# Side-chain replacements in a nanobody against an ABM domain-containing protein

The target is an ABM domain-containing protein from Eubacteriales.

Target sequence, possibly one domain of the protein: MIIAITSFKTKPGQRSEFVELAQDCIKGTHAEKGNVMYEALLAPEDENTVFYIEQWENLETAVAHLQAPHYLAFSQKSVELRVGEPKVELFNAEKLTPEDFRKIFDNIPKTK

Starting nanobody binder, numbered sequentially like the target: QVQLVESGGGLVQAGGSLRLSCAASGSISGANLLGWYRQAPGKQRELVAAIIIGDYILYADSVKGRFTLSRDNAKNTVYLQMNSLKPEDTAVYYCNVVLPGSYWGQGTQVTVSS

The predicted pose of the binder on its target:
Amino acid sequence: MIIAITSFKTKPGQRSEFVELAQDCIKGTHAEKGNVMYEALLAPEDENTVFYIEQWENLETAVAHLQAPHYLAFSQKSVELRVGEPKVELFNAEKLTPEDFRKIFDNIPKTK
Amino acid sequence: QVQLVESGGGLVQAGGSLRLSCAASGSISGANLLGWYRQAPGKQRELVAAIIIGDYILYADSVKGRFTLSRDNAKNTVYLQMNSLKPEDTAVYYCNVVLPGSYWGQGTQVTVSS
Repeated sequence: MIIAITSFKTKPGQRSEFVELAQDCIKGTHAEKGNVMYEALLAPEDENTVFYIEQWENLETAVAHLQAPHYLAFSQKSVELRVGEPKVELFNAEKLTPEDFRKIFDNIPKTK
Repeated sequence: QVQLVESGGGLVQAGGSLRLSCAASGSISGANLLGWYRQAPGKQRELVAAIIIGDYILYADSVKGRFTLSRDNAKNTVYLQMNSLKPEDTAVYYCNVVLPGSYWGQGTQVTVSS
């Protein structure tokens, strides 16, 4: 599973317009093969920051997203609303099962 | 607008090598994707190799160990070194750069004879 965390900085007063512009991209992304999650999150303490939290089944589907018309349209139009380039972090992750968690916990060295 | 100029395609015998180059008319240092796709007759265009977000390099399974992707940001150029070429590598190879917007080269033919 691929998790991506993207942060944008918006120009002063532009966060609401940025999020409104993103809605078509979000809807289109939910329909893409391999998309598990794609949501914009607002940072309440920083009125000029927007995060995206993304989950993709694999790297192939996450990379295919970069060619999607709804993504490309958002990417071009959002330039005038943002400051600098977005910051992106990619993670290759596995969701822990309760059994996996118990095995990890049971293997922690015990102190006497 | 970014214009892409490809070079280095041609005819080569199986086991041979080619080096593809893609020169961009503008900076590529901030691109979300820098890479190469290919399209064989009667097939869909497929990803061959790409440098994506934060310098992660992806290769198609069919080319791993044989192809090497690199870039020179000062020259705004992307390279694909193709070694141990096989007839199934025969295709039109397209350079792709994703900035705000997606830009494609015109394609360069690679033909690998047996």

All structures and binding effects described here are computed rather than measured.

## The CDR loops against the target's helices

Trial 1. The modeled complex suggests that p.Leu33Tyr, p.Ile52Trp and p.Ser102His together greatly loosen binding relative to the reference, which for now is the starting design. In the reference, binder Leu33 (CDR1) rests on target Leu66, Ile52 (CDR2) lies against target Val63, and Ser102 (CDR3) hydrogen-bonds to target Gln67 while touching Leu72. The variant cannot be placed reliably. Its larger rings may crowd the helical surface, but none can be blamed individually. All three replacements are dropped.

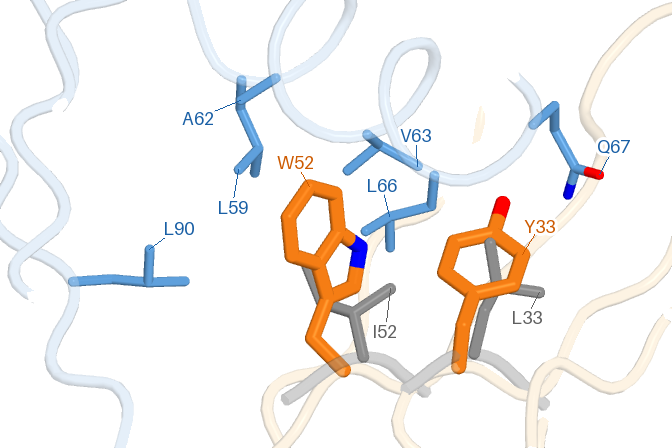
The p.Ile52Trp and p.Leu33Tyr replacements, laid onto the reference pose near target Val63, Leu66 and Gln67, with old side chains gray, new ones orange and target residues blue. Here and below, any dashes link polar atoms that lie close in one sampled model; the text goes by what most predictions agree on, which may be fewer bonds.

Trial 2. Predicted affinity for p.Leu33Ser with p.Gly101Tyr is severely compromised. Serine removes most of the hydrocarbon that met target Leu66. Tyrosine adds a ring in CDR3, where glycine only grazes target Leu72, Ser75 and Gln76. No dependable pose emerges, so lost packing and crowding are both possible causes. The reference stands.

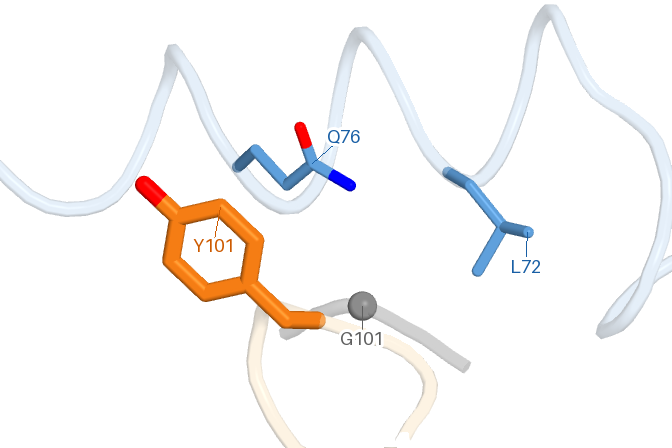
The p.Gly101Tyr replacement beside target Leu72 and Gln76.

Trial 3. Following p.Asn32Val and p.Pro100Leu, the binder is predicted to bind more strongly. In CDR1, Asn32 hydrogen-bonds to target Tyr71, whereas Val32 packs against target Leu66. In CDR3, Leu100 keeps proline's contact with target Val79 and adds a backbone hydrogen bond to target Gln76. Nonpolar packing and a backbone freed from the proline ring could each contribute. This variant becomes the reference.

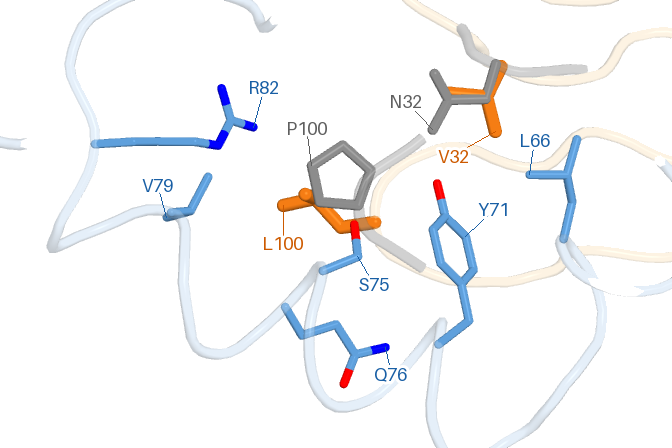
The p.Pro100Leu and p.Asn32Val replacements among target Leu66, Tyr71, Gln76 and Val79.

Trial 4. The variant with p.Tyr56Asn and p.Leu100Gly shows poorer predicted binding. Binder Tyr56 (CDR2) lies on Leu90 of the target's strand, but Asn56 finds no lasting partner. Gly100 gives up the Gln76 bond and the Val79 packing, and only brushes target Leu72 and Gln76. In this setting, both shorter residues seem to lose contacts without compensation, and neither is kept.

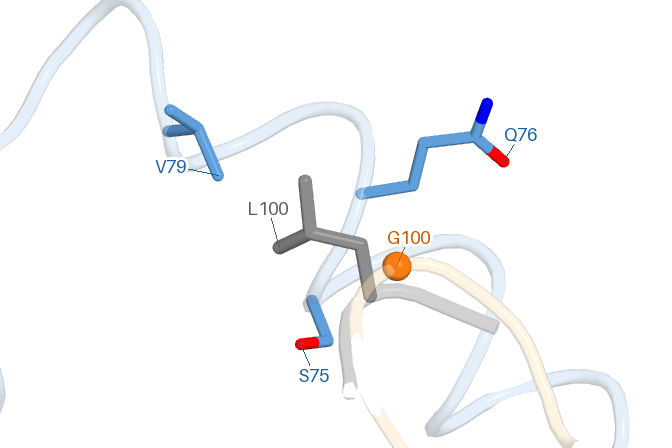
The p.Leu100Gly replacement near target Ser75, Gln76 and Val79.

Trial 5. Versus the reference, the variant with p.Leu100Gly and p.Ser102His is predicted to be much the weaker binder. The replacements remove the leucine that meets target Val79 and the hydroxyl beside target Gln67, and the resulting pose is too uncertain to interpret. Trial 4 shares the glycine and falls less far, which casts suspicion on histidine, although the two variants also differ at binder position 56. The reference is unchanged.

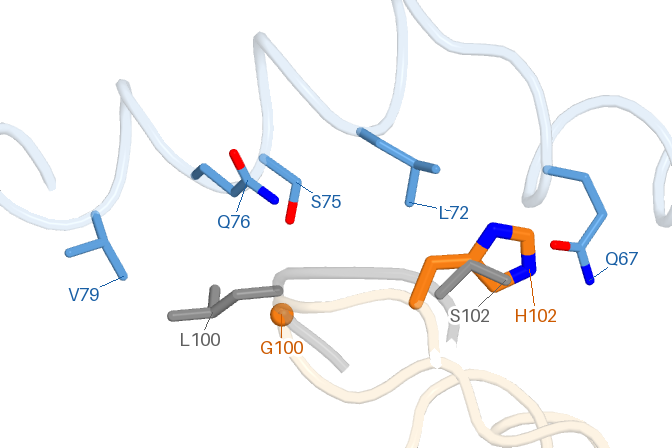
The p.Leu100Gly and p.Ser102His replacements, laid onto the reference pose near target Gln67, Leu72, Gln76 and Val79.

## CDR2 at the strand and CDR3 beside the helix

Trial 6. Should p.Ile53Ser and p.Tyr56Asn be made, recognition of the target is expected to deteriorate. Ser53 (CDR2) touches target Val88 as isoleucine does, and Asn56 keeps the Leu90 contact while hydrogen-bonding to the Val88 backbone. Elsewhere, binder Ile52 shifts from target Val63 to Leu90, and framework Tyr37 loses its bond to target Gln67. The gain at the strand may come at the expense of the helix. The pair is discarded.

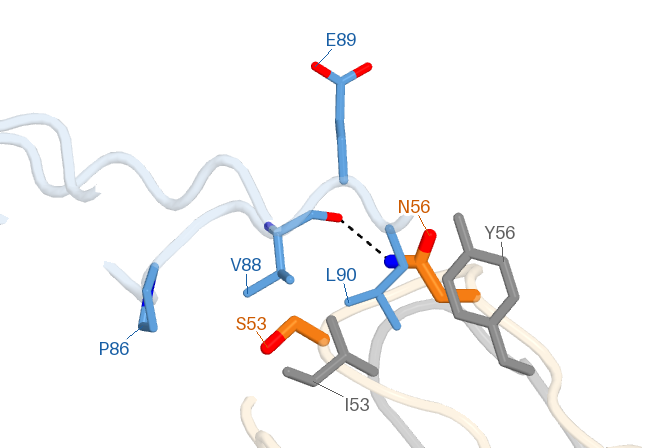
The p.Ile53Ser and p.Tyr56Asn replacements along target Pro86, Val88, Glu89 and Leu90.

Trial 7. The modeled complex suggests that p.Leu99Gly with p.Ser102His loosens binding substantially. Binder Leu99 (CDR3) only skims target Ser75, and Gly99 is similarly marginal near target Ser75 and Arg82. His102 still touches target Leu72 but lacks serine's bond to Gln67. Binder Tyr37 gains packing against Gln67, while Leu100 loses its backbone bond to target Gln76. An imidazole may not fit where the short hydroxyl does, and glycine may also slacken the loop. Neither is retained.

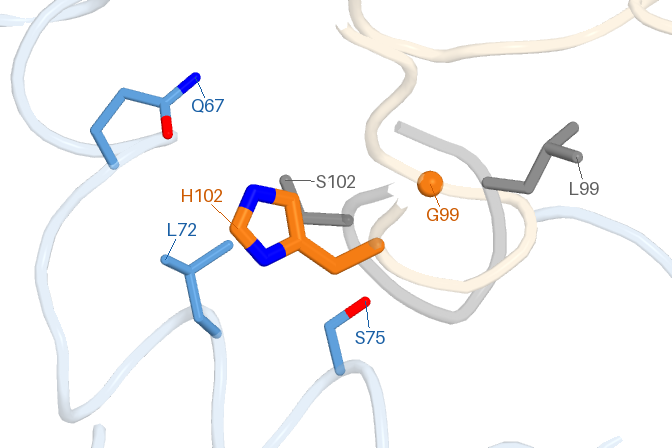
The p.Ser102His and p.Leu99Gly replacements near target Gln67, Leu72 and Ser75, with the old binder laid onto the new pose.

Trial 8. Predicted affinity for p.Val32Leu, p.Ile53Ser and p.Leu100Gly together is improved. Valine reaches only target Leu66, while the longer Leu32 also reaches Tyr71 and Pro86. Ser53 retains its contact with target Val88 and now hydrogen-bonds to that residue's backbone. Gly100 exchanges the Gln76 bond and Val79 packing for backbone bonds to target Ser75 and Glu85. In addition, binder Tyr56 bonds to the backbone of target Leu90, and binder Leu99 settles against target Glu85.

Ser53 and Gly100 each appear in earlier variants that fare worse, so their value probably depends on their neighbors. Leu32 may help seat the loops so that these bonds can form, though no variant isolates its effect. All three pass into the new reference.

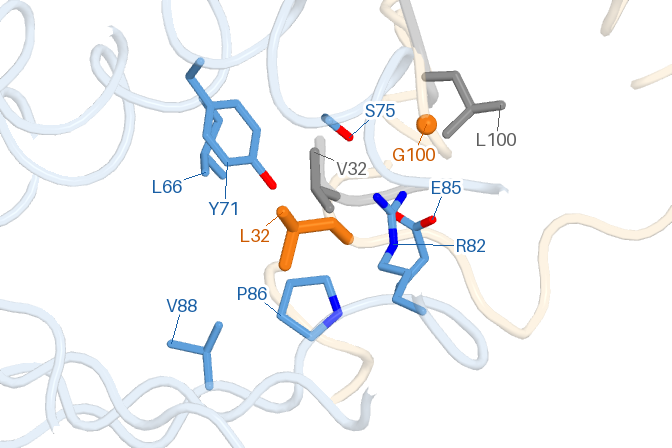
The p.Leu100Gly and p.Val32Leu replacements among target Leu66, Tyr71, Ser75, Glu85 and Pro86.

Trial 9. Following p.Tyr56Asn and p.Leu58Val, the binder is expected to hold the target more strongly. In the reference, Tyr56 packs against target Glu89 and Leu90 and bonds to the Leu90 backbone. Asn56 keeps the Leu90 packing and bonds to the Val88 backbone instead, a natural role for an amide beside a strand. Binder position 58 (CDR2) moves from target Val63 to Leu59, framework Leu47 takes up contact with Val63, and Leu32 extends to target Glu85.

Asn56 accompanies predicted losses in trials 4 and 6, so it may need Val58 or the replacements from trial 8. The pair is carried forward in the reference.

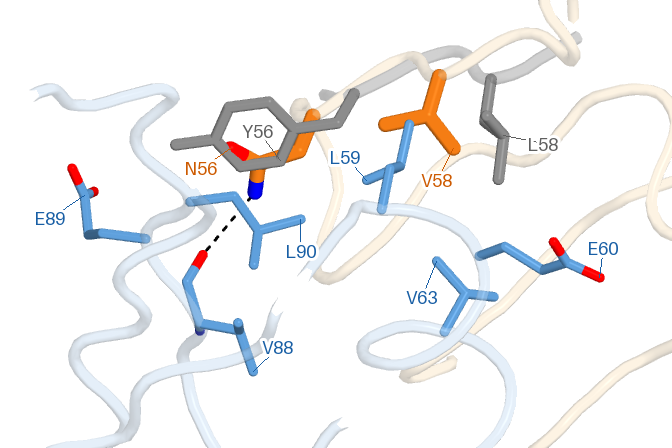
The p.Tyr56Asn and p.Leu58Val replacements near target Leu59, Val63, Val88 and Leu90.

## CDR1 and CDR3 around Leu66, Gln67 and Glu85

Trial 10. The variant with p.Gly30Trp and p.Ser102Glu shows far poorer predicted binding. Trp30 (CDR1), despite its size, makes only the glancing contact with target Glu85 that glycine does. Glu102 stays against target Leu72 but loses the Gln67 bond, and binder Asp61 comes close to target Glu60. The missing bond, a carboxylate beside a leucine and repulsion between acidic groups could all contribute. The reference stands.

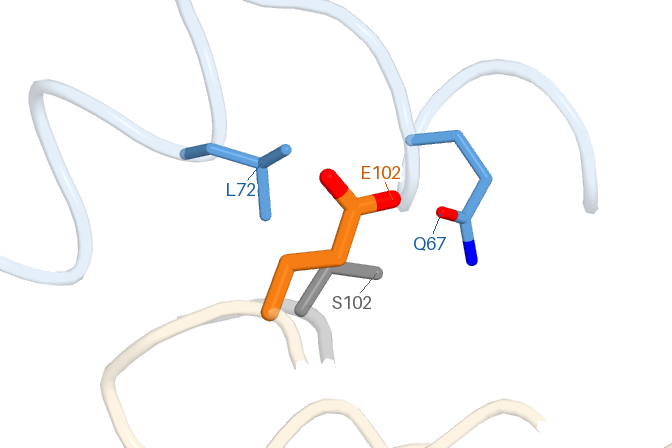
The p.Ser102Glu replacement beside target Gln67 and Leu72.

Trial 11. Versus the reference, the variant with p.Gly30Pro, p.Ile52Leu and p.Gly100Met is probably a far weaker binder, according to the prediction. Reference Gly30 has little contact, but Ile52 spans target Val63, Leu66, Val88 and Leu90, and the Gly100 backbone bonds to target Ser75 and Glu85. The variant has no trustworthy pose. Proline restricts the backbone, leucine branches differently from isoleucine, and methionine may not suit the present CDR3 arrangement. These effects cannot be separated, and all three replacements are dropped.

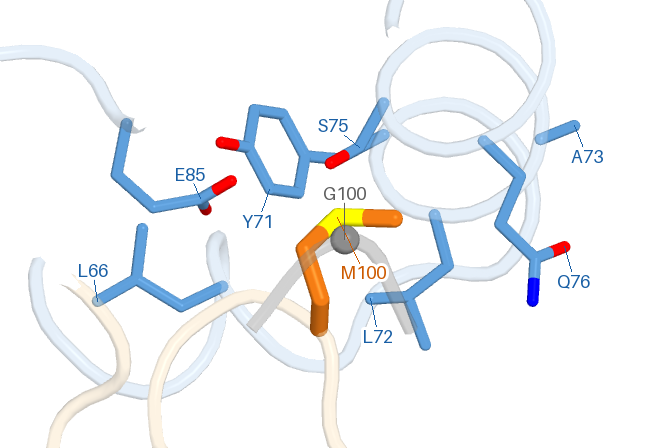
The p.Gly100Met replacement, laid onto the reference pose near target Tyr71, Ser75, Gln76 and Glu85.

Trial 12. Should p.Leu33Asn and p.Ser102Lys be made, recognition is predicted to deteriorate sharply. A polar amide replaces the leucine against target Leu66, and a long cation replaces the serine at target Gln67 and Leu72. The binder's position is left unresolved. Since variants with either charge at position 102 fare badly, length may matter more there than the sign of the charge. Neither replacement is adopted.

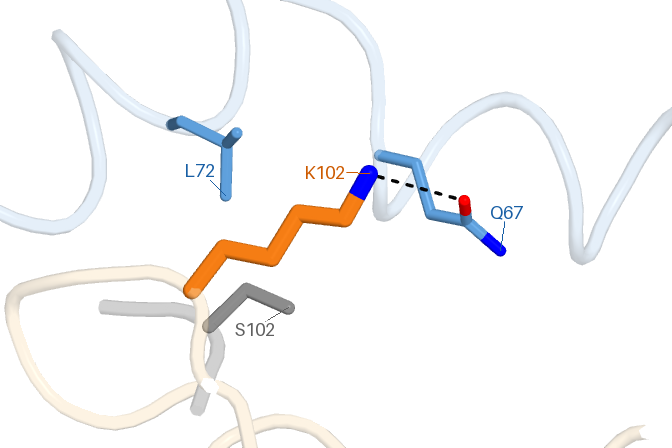
The p.Ser102Lys replacement next to target Gln67 and Leu72.

Trial 13. The modeled complex suggests that p.Leu32Val with p.Gly101Leu greatly loosens binding. Val32 keeps target Leu66 but no longer reaches Tyr71, Glu85 or Pro86. Leu101 presses on target Gln76, which glycine scarcely meets, and binder Leu47 gains target Leu59. Meanwhile, binder Gly100 loses its backbone bonds to target Ser75 and Glu85, and Tyr37 loses its bond to target Gln67. This pattern fits the idea that Leu32 supports the CDR3 arrangement, although Leu101 could also disturb it. The reference is retained.

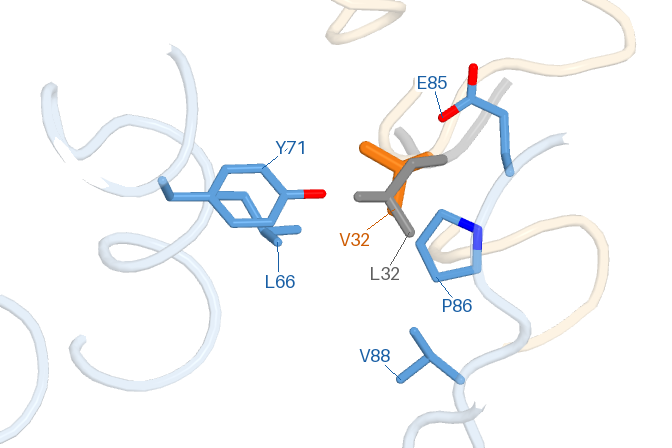
The p.Leu32Val replacement among target Leu66, Tyr71, Glu85 and Pro86.

## The strand edge and the neighboring nonpolar patch

Trial 14. Predicted affinity for p.Ser53Thr, p.Leu99Ile and p.Gly101Leu together is compromised. Thr53 bonds to the backbone of target Pro86 as well as Val88, but loses serine's packing against Val88. Ile99 meets target Glu85 as leucine does, and Leu101 again leans on target Gln76. The contacts do not clearly explain the decline. It is smaller than in trial 13, which shares Leu101, hinting that shortening binder Leu32 adds to the cost there. The variant is set aside.

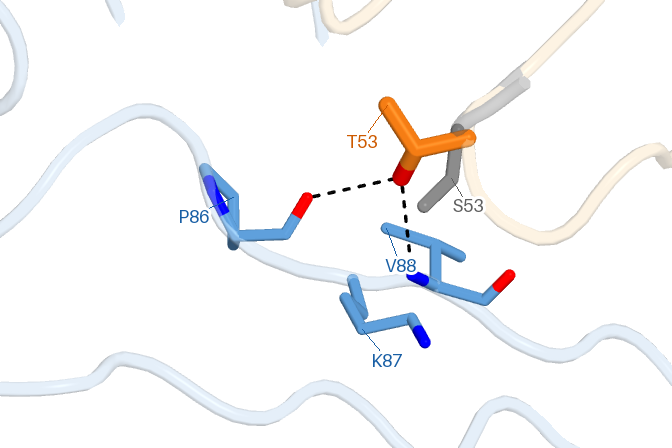
The p.Ser53Thr replacement along target Pro86, Lys87 and Val88.

Trial 15. Following p.Leu33Asn and p.Asn96Thr, the binder is predicted to bind much more weakly. Reference Leu33 covers target Leu66, and Asn96 (CDR3) hydrogen-bonds to target Gln67. No reliable pose is found for the variant. Asparagine is a poor chemical match for a leucine surface, and threonine may be too short to reach Gln67. Both replacements are dropped.

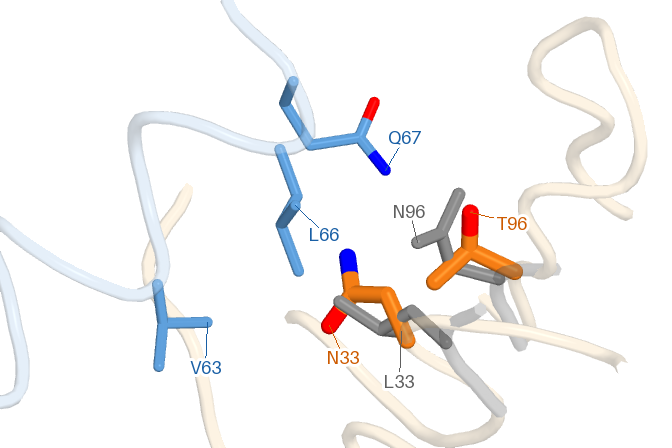
The p.Leu33Asn and p.Asn96Thr replacements near target Val63, Leu66 and Gln67.

Trial 16. The variant with p.Leu32Gln, p.Asn56Val and p.Val98Met shows much poorer predicted binding. Gln32 hydrogen-bonds to target Tyr71, as the starting asparagine does, and keeps Pro86, but gives up packing against Leu66, Tyr71 and Glu85. Val56 has no amide to offer the target's Val88 backbone and holds no stable contact. Met98 (CDR3) packs against target Leu66, Tyr71 and Leu72, where valine makes only faint contact. That packing apparently fails to offset the losses, or itself intrudes. The reference stands.

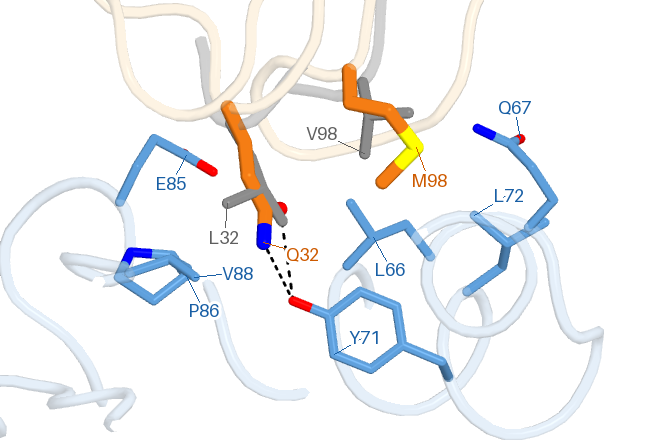
The p.Leu32Gln and p.Val98Met replacements among target Leu66, Tyr71, Leu72 and Pro86.

Trial 17. Versus the reference, the variant with p.Ser53Phe and p.Ser102Met is predicted to be by far the weaker binder. Phe53 packs against target Leu66, Pro86 and Val88 but lacks serine's backbone bond. Met102 touches target Gln67 without hydrogen-bonding and leaves Leu72. Binder Leu32 loses target Glu85 and Pro86, and Asn56 loses its Val88 bond, while binder Leu47 gains packing on target Leu59 and Glu60 and a backbone bond to Glu60. The added bulk seems to shift the binder and displace existing contacts. Neither replacement is kept.

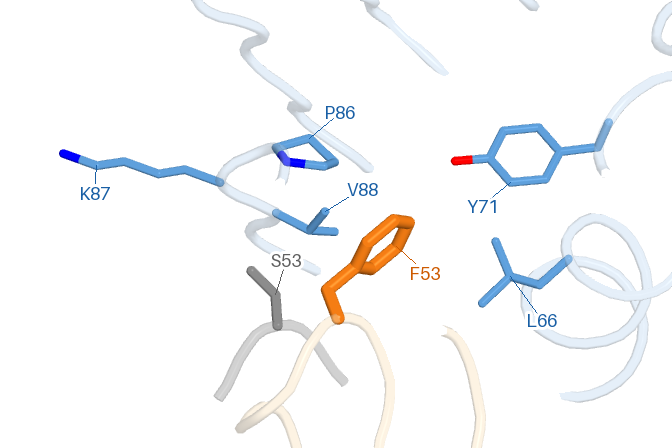
The p.Ser53Phe replacement near target Leu66, Pro86 and Val88.

## The whole interface

The best design overall is the trial 9 variant. It differs from the start by p.Asn32Leu, p.Ile53Ser, p.Tyr56Asn, p.Leu58Val and p.Pro100Gly. Its predicted binding is far better than that of the starting design, and its interface is modeled with confidence.

Final binder sequence: QVQLVESGGGLVQAGGSLRLSCAASGSISGALLLGWYRQAPGKQRELVAAIISGDNIVYADSVKGRFTLSRDNAKNTVYLQMNSLKPEDTAVYYCNVVLGGSYWGQGTQVTVSS

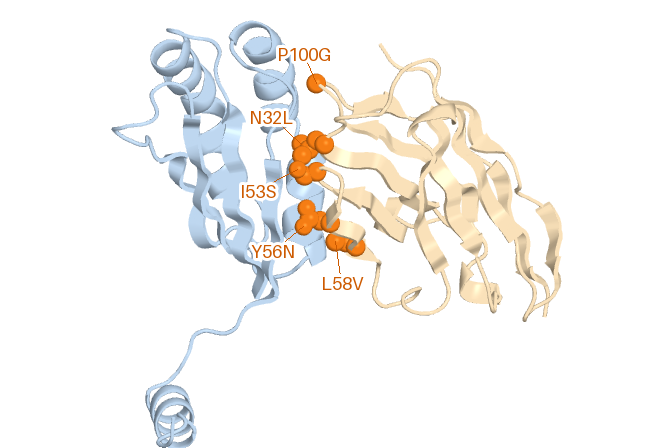
The whole final complex, with the target pale blue, the binder pale orange and side chains that differ from the start shown as orange spheres.

## What this target wants from a binder

Every trial combines replacements, so preferences at single positions are inferences. The predictions favor aliphatic side chains over the target's nonpolar patch. Binder Leu32 reaches Leu66, Tyr71, Glu85 and Pro86, Leu33 also covers Leu66, and Ile52 bridges helix and strand. Binder Leu47 and Val58 extend the coverage to target Val63 and Leu59.

At target Gln67, the predictions favor keeping the hydrogen-bonding trio of binder Tyr37, Asn96 and Ser102. Along the strand, they favor small polar residues, Ser53 and Asn56, bonded to the target's Val88 backbone. In CDR3, they favor Gly100, with backbone bonds to target Ser75 and Glu85, flanked by Leu99 and Gly101. Ser53, Asn56 and Gly100 appear in improved variants only alongside Leu32, so they are best treated as a set.

The predictions disfavor variants with polar or aromatic replacements for binder Leu33, larger residues in place of Ser102, bulk at position 101, or a shorter or polar residue in place of Leu32. They also argue against adding a large side chain for extra contact when it costs the packing and hydrogen bonds already in place.